# Tuning an antibody against ribosomal protein uL29

The target is large ribosomal subunit protein uL29 from Chloroflexota.

Target sequence: MRAKEVREMSLEKAEETLEDAREAFFKLRFQFATGQLPDTSKLRTARREIARIATVVREMERAQEVSK

Starting antibody Fv, numbered sequentially along each chain: VH: QVQLQESGAEVMKPGASVKISCKATGYTITDRLMEWMKQRPGGGLEYIGEIEPGEGEAYYNEKFKGKATFTADTSSNTAYMQLSSLTSEDSAVYYCARMTFRYDYWGQGTTLTVSS VL: DIELTQSPATLSVTPGDSVSLSCRASQSVDNFVHWYQQKSHEPPRLLIKYADIRLSGIPSRFSGSGSGTDFTLSINSVETEDFGMYFCGQESLLNFTFGGGTKLEIK

Co-folded model of the target and the binder:
């Protein structure tokens, strides 16, 4: 998911998207632990996506603080 | 108001098994992952693992494979952790926790004492 | 295994002092460091996620910084309710590990 797409969301929706990304990362770890993950690079990609979404959520939160 | 209520303190003998419960109120446990943590005397924290309660999928820290088993009963909105083959090294406080981006919810902790 | 080293082990301060708590990782963890507070007889409480993002209800006197291997929790003008234990935790691909903690105590 691109940062641009997250910035177009409400803050509440962006936080929900972050939680969904964390659950997707859990499923990949479960697949890895059970020998069902053929492409292990997906773990690193999913972790980076979480970091990207978290950064954008922080940006959005700070923008709200300034407008108040 | 999300609350996690754990089962009470346990005193167990070496070699036994124990099952710790974590009853959720204020949300449905199938909505989010639940984590389990261990804290030994002296304050050290350890991650045991996580469960996805809807599918019953569990991920364990390698250190706790074979020691801990996670289950959930969605009809009672309760998660469980079983610890097997207890030793004195298992004496600790155990927490269930649900973490969101903005809020963290913890059980009150279950004190386990393993002594002969 | 990624080890987290917290220093100092104990900080003795007077209310009103400003302090910095250090957390160092044995290898890069990007921004996946989280800070916890724990008071006596209570569960831990999450203060900061992803190095610098405060959870809801955490006072602005708490701030986090760092990336890669070196992370800092800063408390500007310590208040009496701030005394207790502080842990950092890291989230790697396959595991979560925690530092040994820093005790913040009244001088």
């Amino acid at each position: 998911m691109r940062a641009k797409e997250v910035r177009e969301m409400s803050l509440e929706k962006a936080e929900e998207t972050l939680e969904d990304a964390r659950e997707a990362f859990f499923k990949l770890r479960f697949q890895f632990a059970t020998g069902q993950l053929p492409d292990t690079s997906k773990l690193r990609t999913a972790r980076r996506e979480i970091a990207r979404i978290a950064t954008v959520v922080r940006e959005m939160e700070r923008a709200q603080e300034v407008s108040k | 108001q999300v609350q996690l209520q754990e089962s009470g303190a346990e005193v167990m003998k070496p070699g036994a098994s124990v099952k710790i419960s974590c009853k959720a109120t204020g949300y449905t446990i199938t909505d989010r992952l639940m984590e389990w943590m261990k804290q030994r005397p002296g304050g050290g924290l350890e991650y045991i693992g996580e469960i996805e309660p809807g599918e019953g999928e569990a991920y364990y820290n390698e250190k706790f494979k074979g020691k801990a088993t996670f289950t959930a009963d969605t009809s009672s909105n309760t998660a469980y952790m079983q610890l097997s083959s207890l030793t004195s090294e298992d004496s600790a406080v155990y927490y269930c926790a649900r973490m969101t981006f903005r809020y963290d919810y913890w059980g009150q902790g279950t004190t386990l004492t393993v002594s002969s | 295994d990624i080890e987290l080293t917290q220093s100092p082990a104990t900080l003795s301060v007077t209310p009103g002092d400003s302090v910095s708590l250090s957390c160092r990782a044995s290898q890069s963890v990007d921004n996946f460091v989280h800070w916890y507070q724990q008071k006596s007889h209570e569960p831990p409480r999450l203060l900061i996620k992803y190095a610098d993002i405060r959870l809801s209800g955490i006072p602005s006197r708490f701030s986090g910084s760092g990336s890669g291997t070196d992370f800092t929790l800063s408390i500007n003008s310590v208040e009496t309710e701030d005394f207790g234990m502080y842990f950092c935790g890291q989230e790697s691909l396959l595991n979560f590990t925690f530092g040994g903690g820093t005790k913040l105590e009244i001088k």

Every structure and change in binding described here is a computed prediction, not a measurement.

## 1. Any binding benefit from heavy L33K?

Heavy Leu33, in CDR-H1, rests against the target's Glu23 and Phe26.

Result: None, it is a predicted liability. Lysine still reaches Phe26 but brings positive charge near the target's Arg22 and Arg29, which probably repel it.

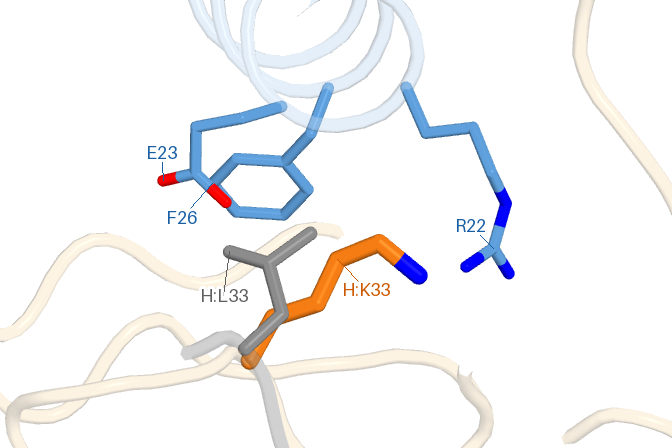
Heavy L33K near Arg22, Glu23 and Phe26, with the old side chain gray, the new one orange and target residues blue. These views use one predicted model apiece and draw its polar contacts as dashes; the description keeps to bonds found in a majority of the models.

## 2. Does light E91M sacrifice binding strength?

Light Glu91, in CDR-L3, forms a salt bridge with the target's Arg22 and a backbone hydrogen bond to its Arg47.

Result: Yes, predicted strength drops. Methionine only grazes the target's Phe25, and the lost charge pairing is the likely cost.

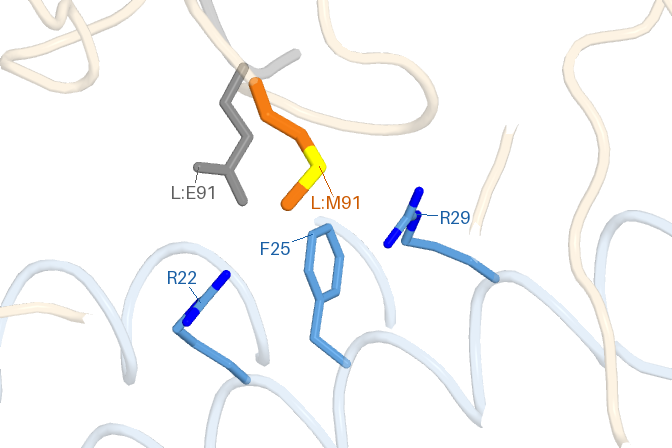
Light E91M with target Arg22, Phe25 and Arg29.

## 3. How does heavy T100Y rate as a mutation?

Heavy Thr100, in CDR-H3, just brushes the target's Glu19.

Result: Beneficial, most likely, and it is carried forward. Tyrosine makes no lasting target contact, while neighboring heavy Phe101 trades the target's Leu18, Glu19 and Val57 for Glu16. The effect may be indirect, as the contacts offer no clear explanation.

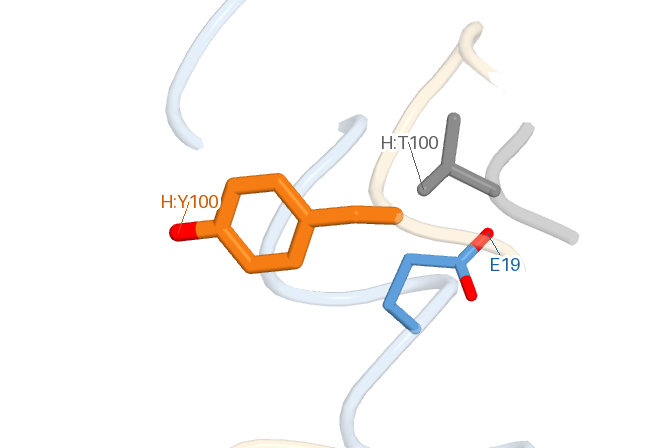
Heavy T100Y with target Glu19.

## 4. How would binding shift with light F32D?

Light Phe32, in CDR-L1, lies against the target's Arg47, Ile50 and Ala51.

Result: It would likely weaken sharply. Aspartate pairs with Arg47 but gives up Ile50 and Ala51. A salt bridge seems a poor substitute for covering that nonpolar patch.

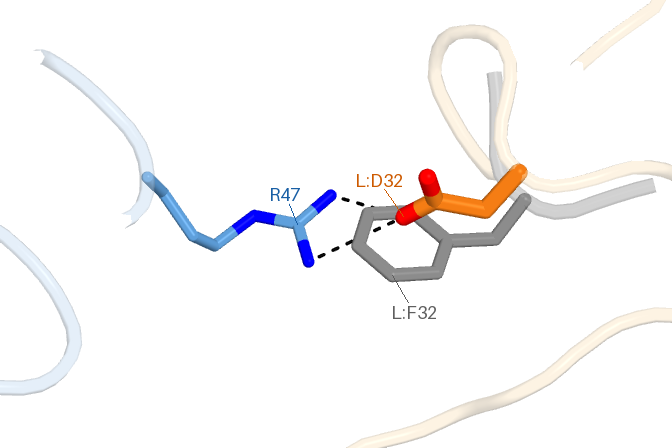
Light F32D with target Arg47, the old binder laid onto the new pose.

## 5. Any binding benefit from heavy E57L+Y59Q?

In CDR-H2, heavy Glu57 touches the target's Phe26 and Phe30 and pairs with its Lys27. Heavy Tyr59 meets target Phe26, Arg29 and Ala33.

Result: No, the candidate is predicted to bind less well. Most packing survives, but Leu57 cannot pair with Lys27 and Gln59 misses Ala33. Either loss could be responsible.

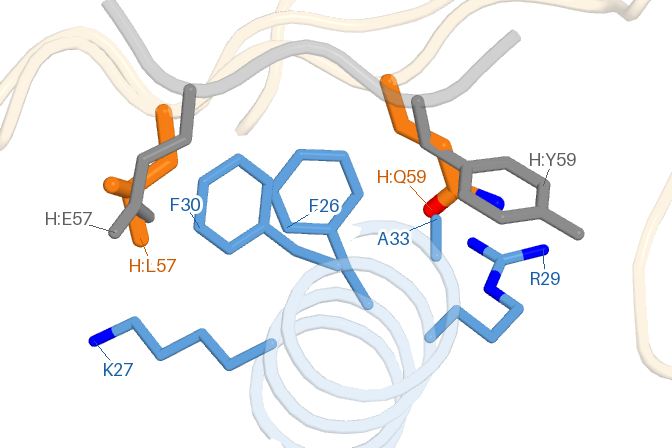
Heavy E57L+Y59Q with target Phe26, Lys27, Arg29, Phe30 and Ala33.

## 6. Does light Y50D+F96P sacrifice binding strength?

Light Tyr50, in CDR-L2, covers the target's Leu18, Ile50 and Ala54. Light Phe96, in CDR-L3, skims target Arg22 and Arg29.

Result: Yes, the predicted loss is large. Asp50 leaves the nonpolar patch to pair with the target's Arg47, and Pro96 hardly reaches Arg29. Lost packing is a plausible cause, though proline may also distort its loop.

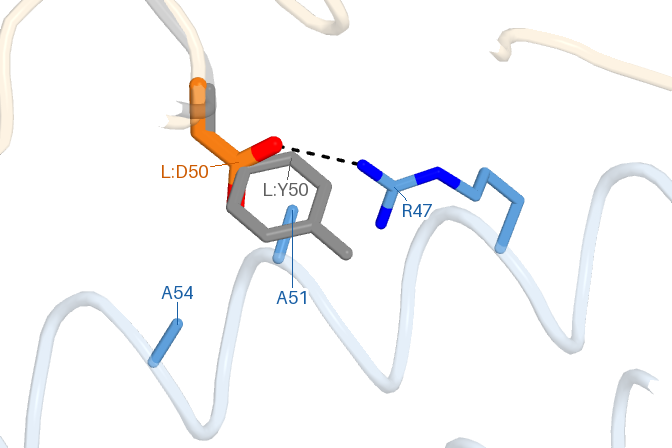
Light Y50D with target Arg47, Ala51 and Ala54, the old binder laid onto the new pose.

## 7. How does heavy F101T rate as a mutation?

In the best design so far, heavy Phe101 of CDR-H3 leans on the target's Glu15 and Glu16.

Result: Probably beneficial, so it joins heavy T100Y. Threonine settles against target Glu19. Heavy Arg32 gains salt bridges to Glu19 and Asp20, while heavy Arg102 loses those to Glu15 and Glu61. The gain may come from this rearrangement more than from threonine itself.

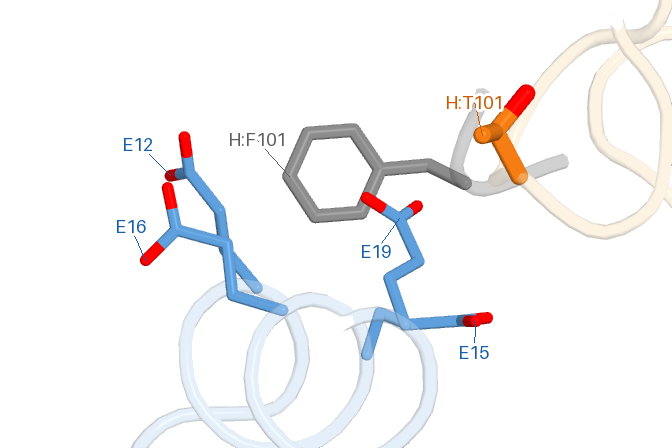
Heavy F101T with target Glu12, Glu15, Glu16 and Glu19.

## 8. How would binding shift with light I53V?

Light Ile53, in CDR-L2, contacts the target's Ala54, Val57 and Arg58.

Result: It would probably not shift, and isoleucine stays. The shorter valine only brushes those residues, suggesting that close packing here adds little.

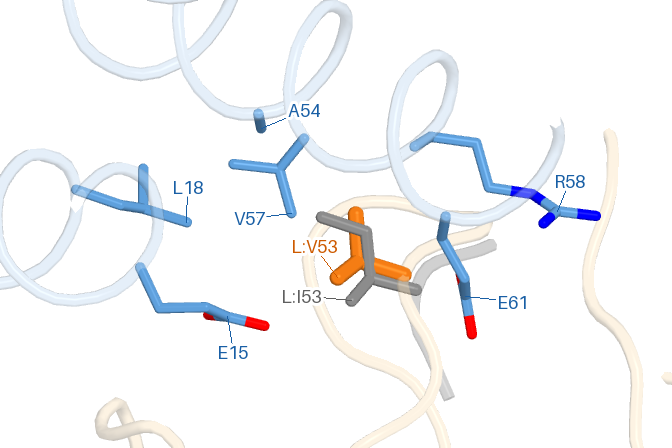
Light I53V with target Ala54, Val57, Arg58 and Glu61.

## 9. Any binding benefit from heavy A58I + light L93R?

Heavy Ala58, in CDR-H2, grazes the target's Phe26 and Phe30. Light Leu93, in CDR-L3, nestles against target Phe25, Leu43, Arg44 and Arg47.

Result: None, the pair is a large predicted liability. Ile58 remains peripheral, while Arg93 loses the packing and sits near the target's Arg47, which also loses its salt bridge to light Asp30. Repulsion is the likelier culprit, though neither mutation is tested alone.

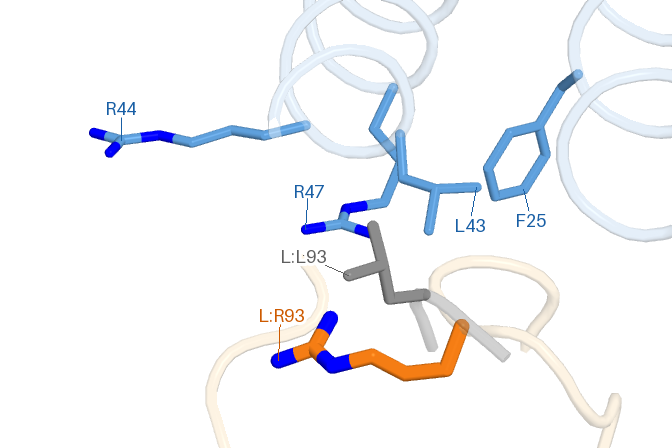
Light L93R with target Phe25, Leu43, Arg44 and Arg47.

## 10. Does light D30L+F32L sacrifice binding strength?

In CDR-L1, light Asp30 pairs with the target's Arg47, and light Phe32 covers target Arg47, Ile50 and Ala51.

Result: No, predicted strength improves, and both mutations are kept. Leu30 lies along Arg47, Arg48 and Ala51, Leu32 keeps phenylalanine's partners, and light Asn31 gains a hydrogen bond to the Ala51 backbone. Arginine's long hydrocarbon stem can pack against leucine, which may outweigh the lost salt bridge. The credit belongs to the pair.

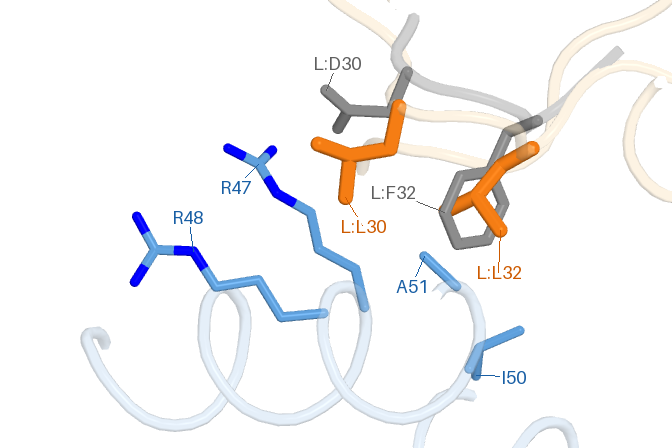
Light D30L+F32L with target Arg47, Arg48, Ile50 and Ala51.

## 11. How does heavy E50W rate as a mutation?

Heavy Glu50, in CDR-H2, forms salt bridges with the target's Arg22 and Arg29 and touches its Phe26.

Result: Very harmful, most likely. Tryptophan reaches target Phe26 and Phe30 but cannot balance the arginines' charge. Heavy Glu52 and Glu57 also lose Phe26, perhaps crowded out by the ring.

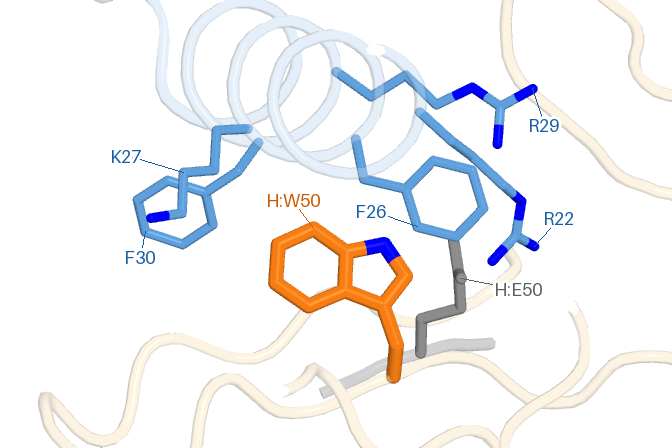
Heavy E50W with target Arg22, Phe26, Lys27, Arg29 and Phe30.

## 12. How would binding shift with heavy R32K + light S92A?

Heavy Arg32, in CDR-H1, pairs with the target's Glu19, Asp20 and Glu23. Light Ser92, in CDR-L3, skims target Phe25 and Arg47.

Result: It would probably hold steady, and neither mutation is kept. Lys32 pairs only with Glu19, and Ala92 stays marginal. The bridges to Asp20 and Glu23 appear dispensable.

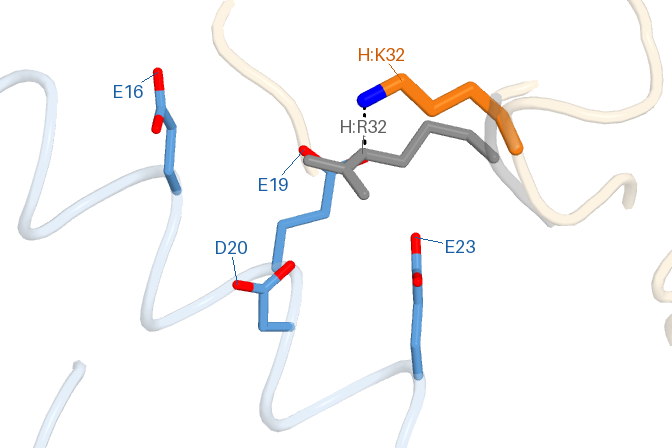
Heavy R32K with target Glu16, Glu19, Asp20 and Glu23.

## 13. Any binding benefit from light L30P?

Light Leu30 lies along the target's Arg47, Arg48 and Ala51.

Result: No, predicted binding falls steeply. Proline retains only Arg47, and light Asn31 loses its hydrogen bond to the Ala51 backbone. Proline's short, rigid ring probably both reduces packing and reshapes CDR-L1.

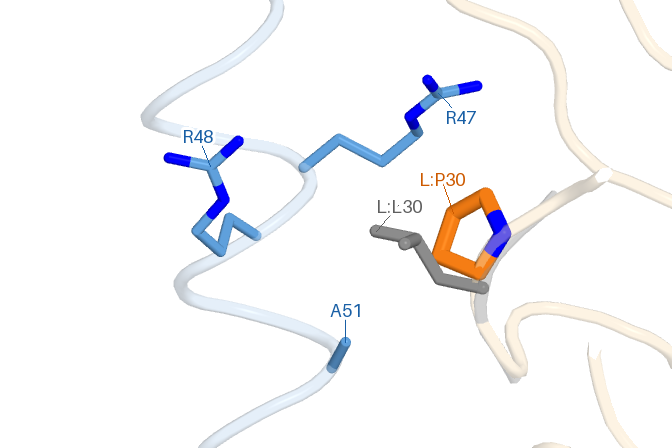
Light L30P with target Arg47, Arg48 and Ala51.

## 14. Does light L32D+D52Y sacrifice binding strength?

Light Leu32 covers the target's Arg47, Ile50 and Ala51. Light Asp52, in CDR-L2, rests on target Arg58 and makes a backbone hydrogen bond to it.

Result: Yes, heavily, according to the prediction. No reliable binding arrangement emerges, so there are no new contacts to interpret. Candidate 4 makes Asp32 a suspect, but Tyr52 may contribute.

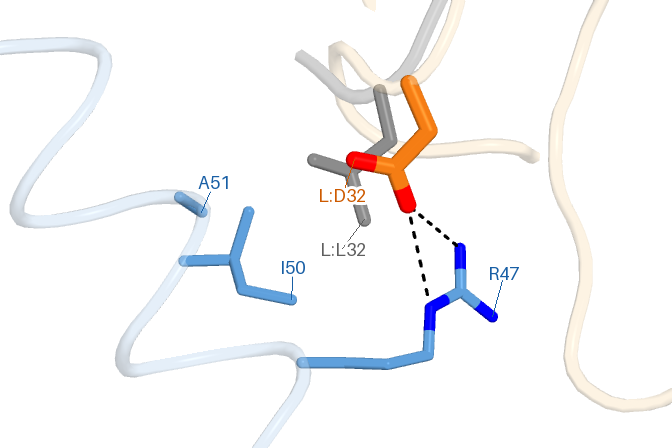
Light L32D with target Arg47, Ile50 and Ala51.

## 15. How does light N31P+D52G rate as a pair of mutations?

Light Asn31, in CDR-L1, hydrogen-bonds to the target's Thr55 and Ala51 backbone. Light Asp52 holds target Arg58.

Result: Strongly harmful, most likely. Pro31 still touches Ala51 but loses the hydrogen bonds, and Gly52 scarcely reaches Arg58. Those losses, or altered loop shapes, could explain the drop.

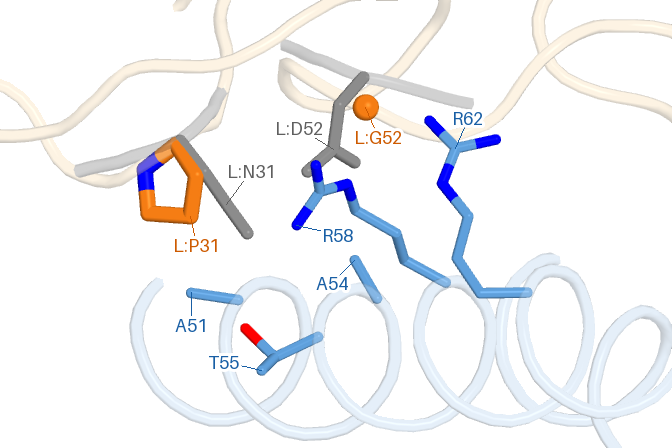
Light N31P+D52G with target Ala51, Ala54, Thr55, Arg58 and Arg62.

## 16. How would binding shift with heavy T101F?

Heavy Thr101 sits against the target's Glu19, and this mutation restores the original residue.

Result: It would probably stay about the same, so threonine remains. Phenylalanine touches target Glu15, Glu16 and Glu19, with a backbone hydrogen bond to Glu19. Threonine's advantage in candidate 7 therefore seems to depend on context, since light Leu30 and Leu32 have arrived in between.

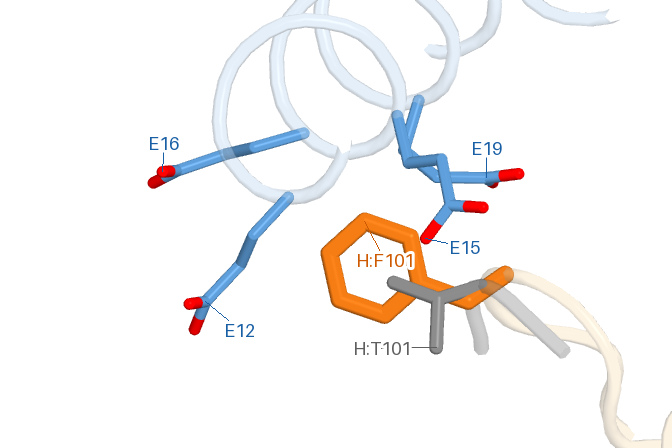
Heavy T101F with target Glu12, Glu15, Glu16 and Glu19.

## The best design and what the target wants

Candidate 10 is the best overall. It carries heavy T100Y+F101T and light D30L+F32L, and is predicted to bind far better than the start, with a confidently modelled interface.

Final sequence: VH: QVQLQESGAEVMKPGASVKISCKATGYTITDRLMEWMKQRPGGGLEYIGEIEPGEGEAYYNEKFKGKATFTADTSSNTAYMQLSSLTSEDSAVYYCARMYTRYDYWGQGTTLTVSS VL: DIELTQSPATLSVTPGDSVSLSCRASQSVLNLVHWYQQKSHEPPRLLIKYADIRLSGIPSRFSGSGSGTDFTLSINSVETEDFGMYFCGQESLLNFTFGGGTKLEIK

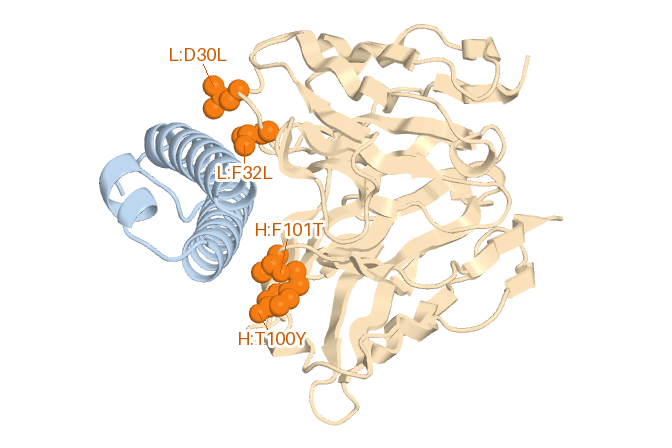
The final complex, with the target pale blue, the binder pale orange and the changed side chains as orange spheres.

The predictions favor nonpolar cover for the target helix running from Arg47 to Ala54: leucines at light 30 and 32, with tyrosine at light 50. Light Leu93, Asn31 and Asp52 look worth keeping too, although each is changed only alongside another mutation.

Around the target's Arg22 and Arg29, they favor acidic partners, heavy Glu50 and light Glu91. Heavy Leu33, Glu57 and Tyr59 supply packing around target Phe26. Near the acidic Glu19, heavy 32 appears to accept arginine or lysine. Heavy Tyr100 helps for unclear reasons, while heavy 101 and light 53 allow some freedom.

The mutations to avoid, by these predictions, put positive charge beside the target's arginines, aspartate on its nonpolar patch, proline in CDR-L1, or a nonpolar residue in place of heavy Glu50 or light Glu91.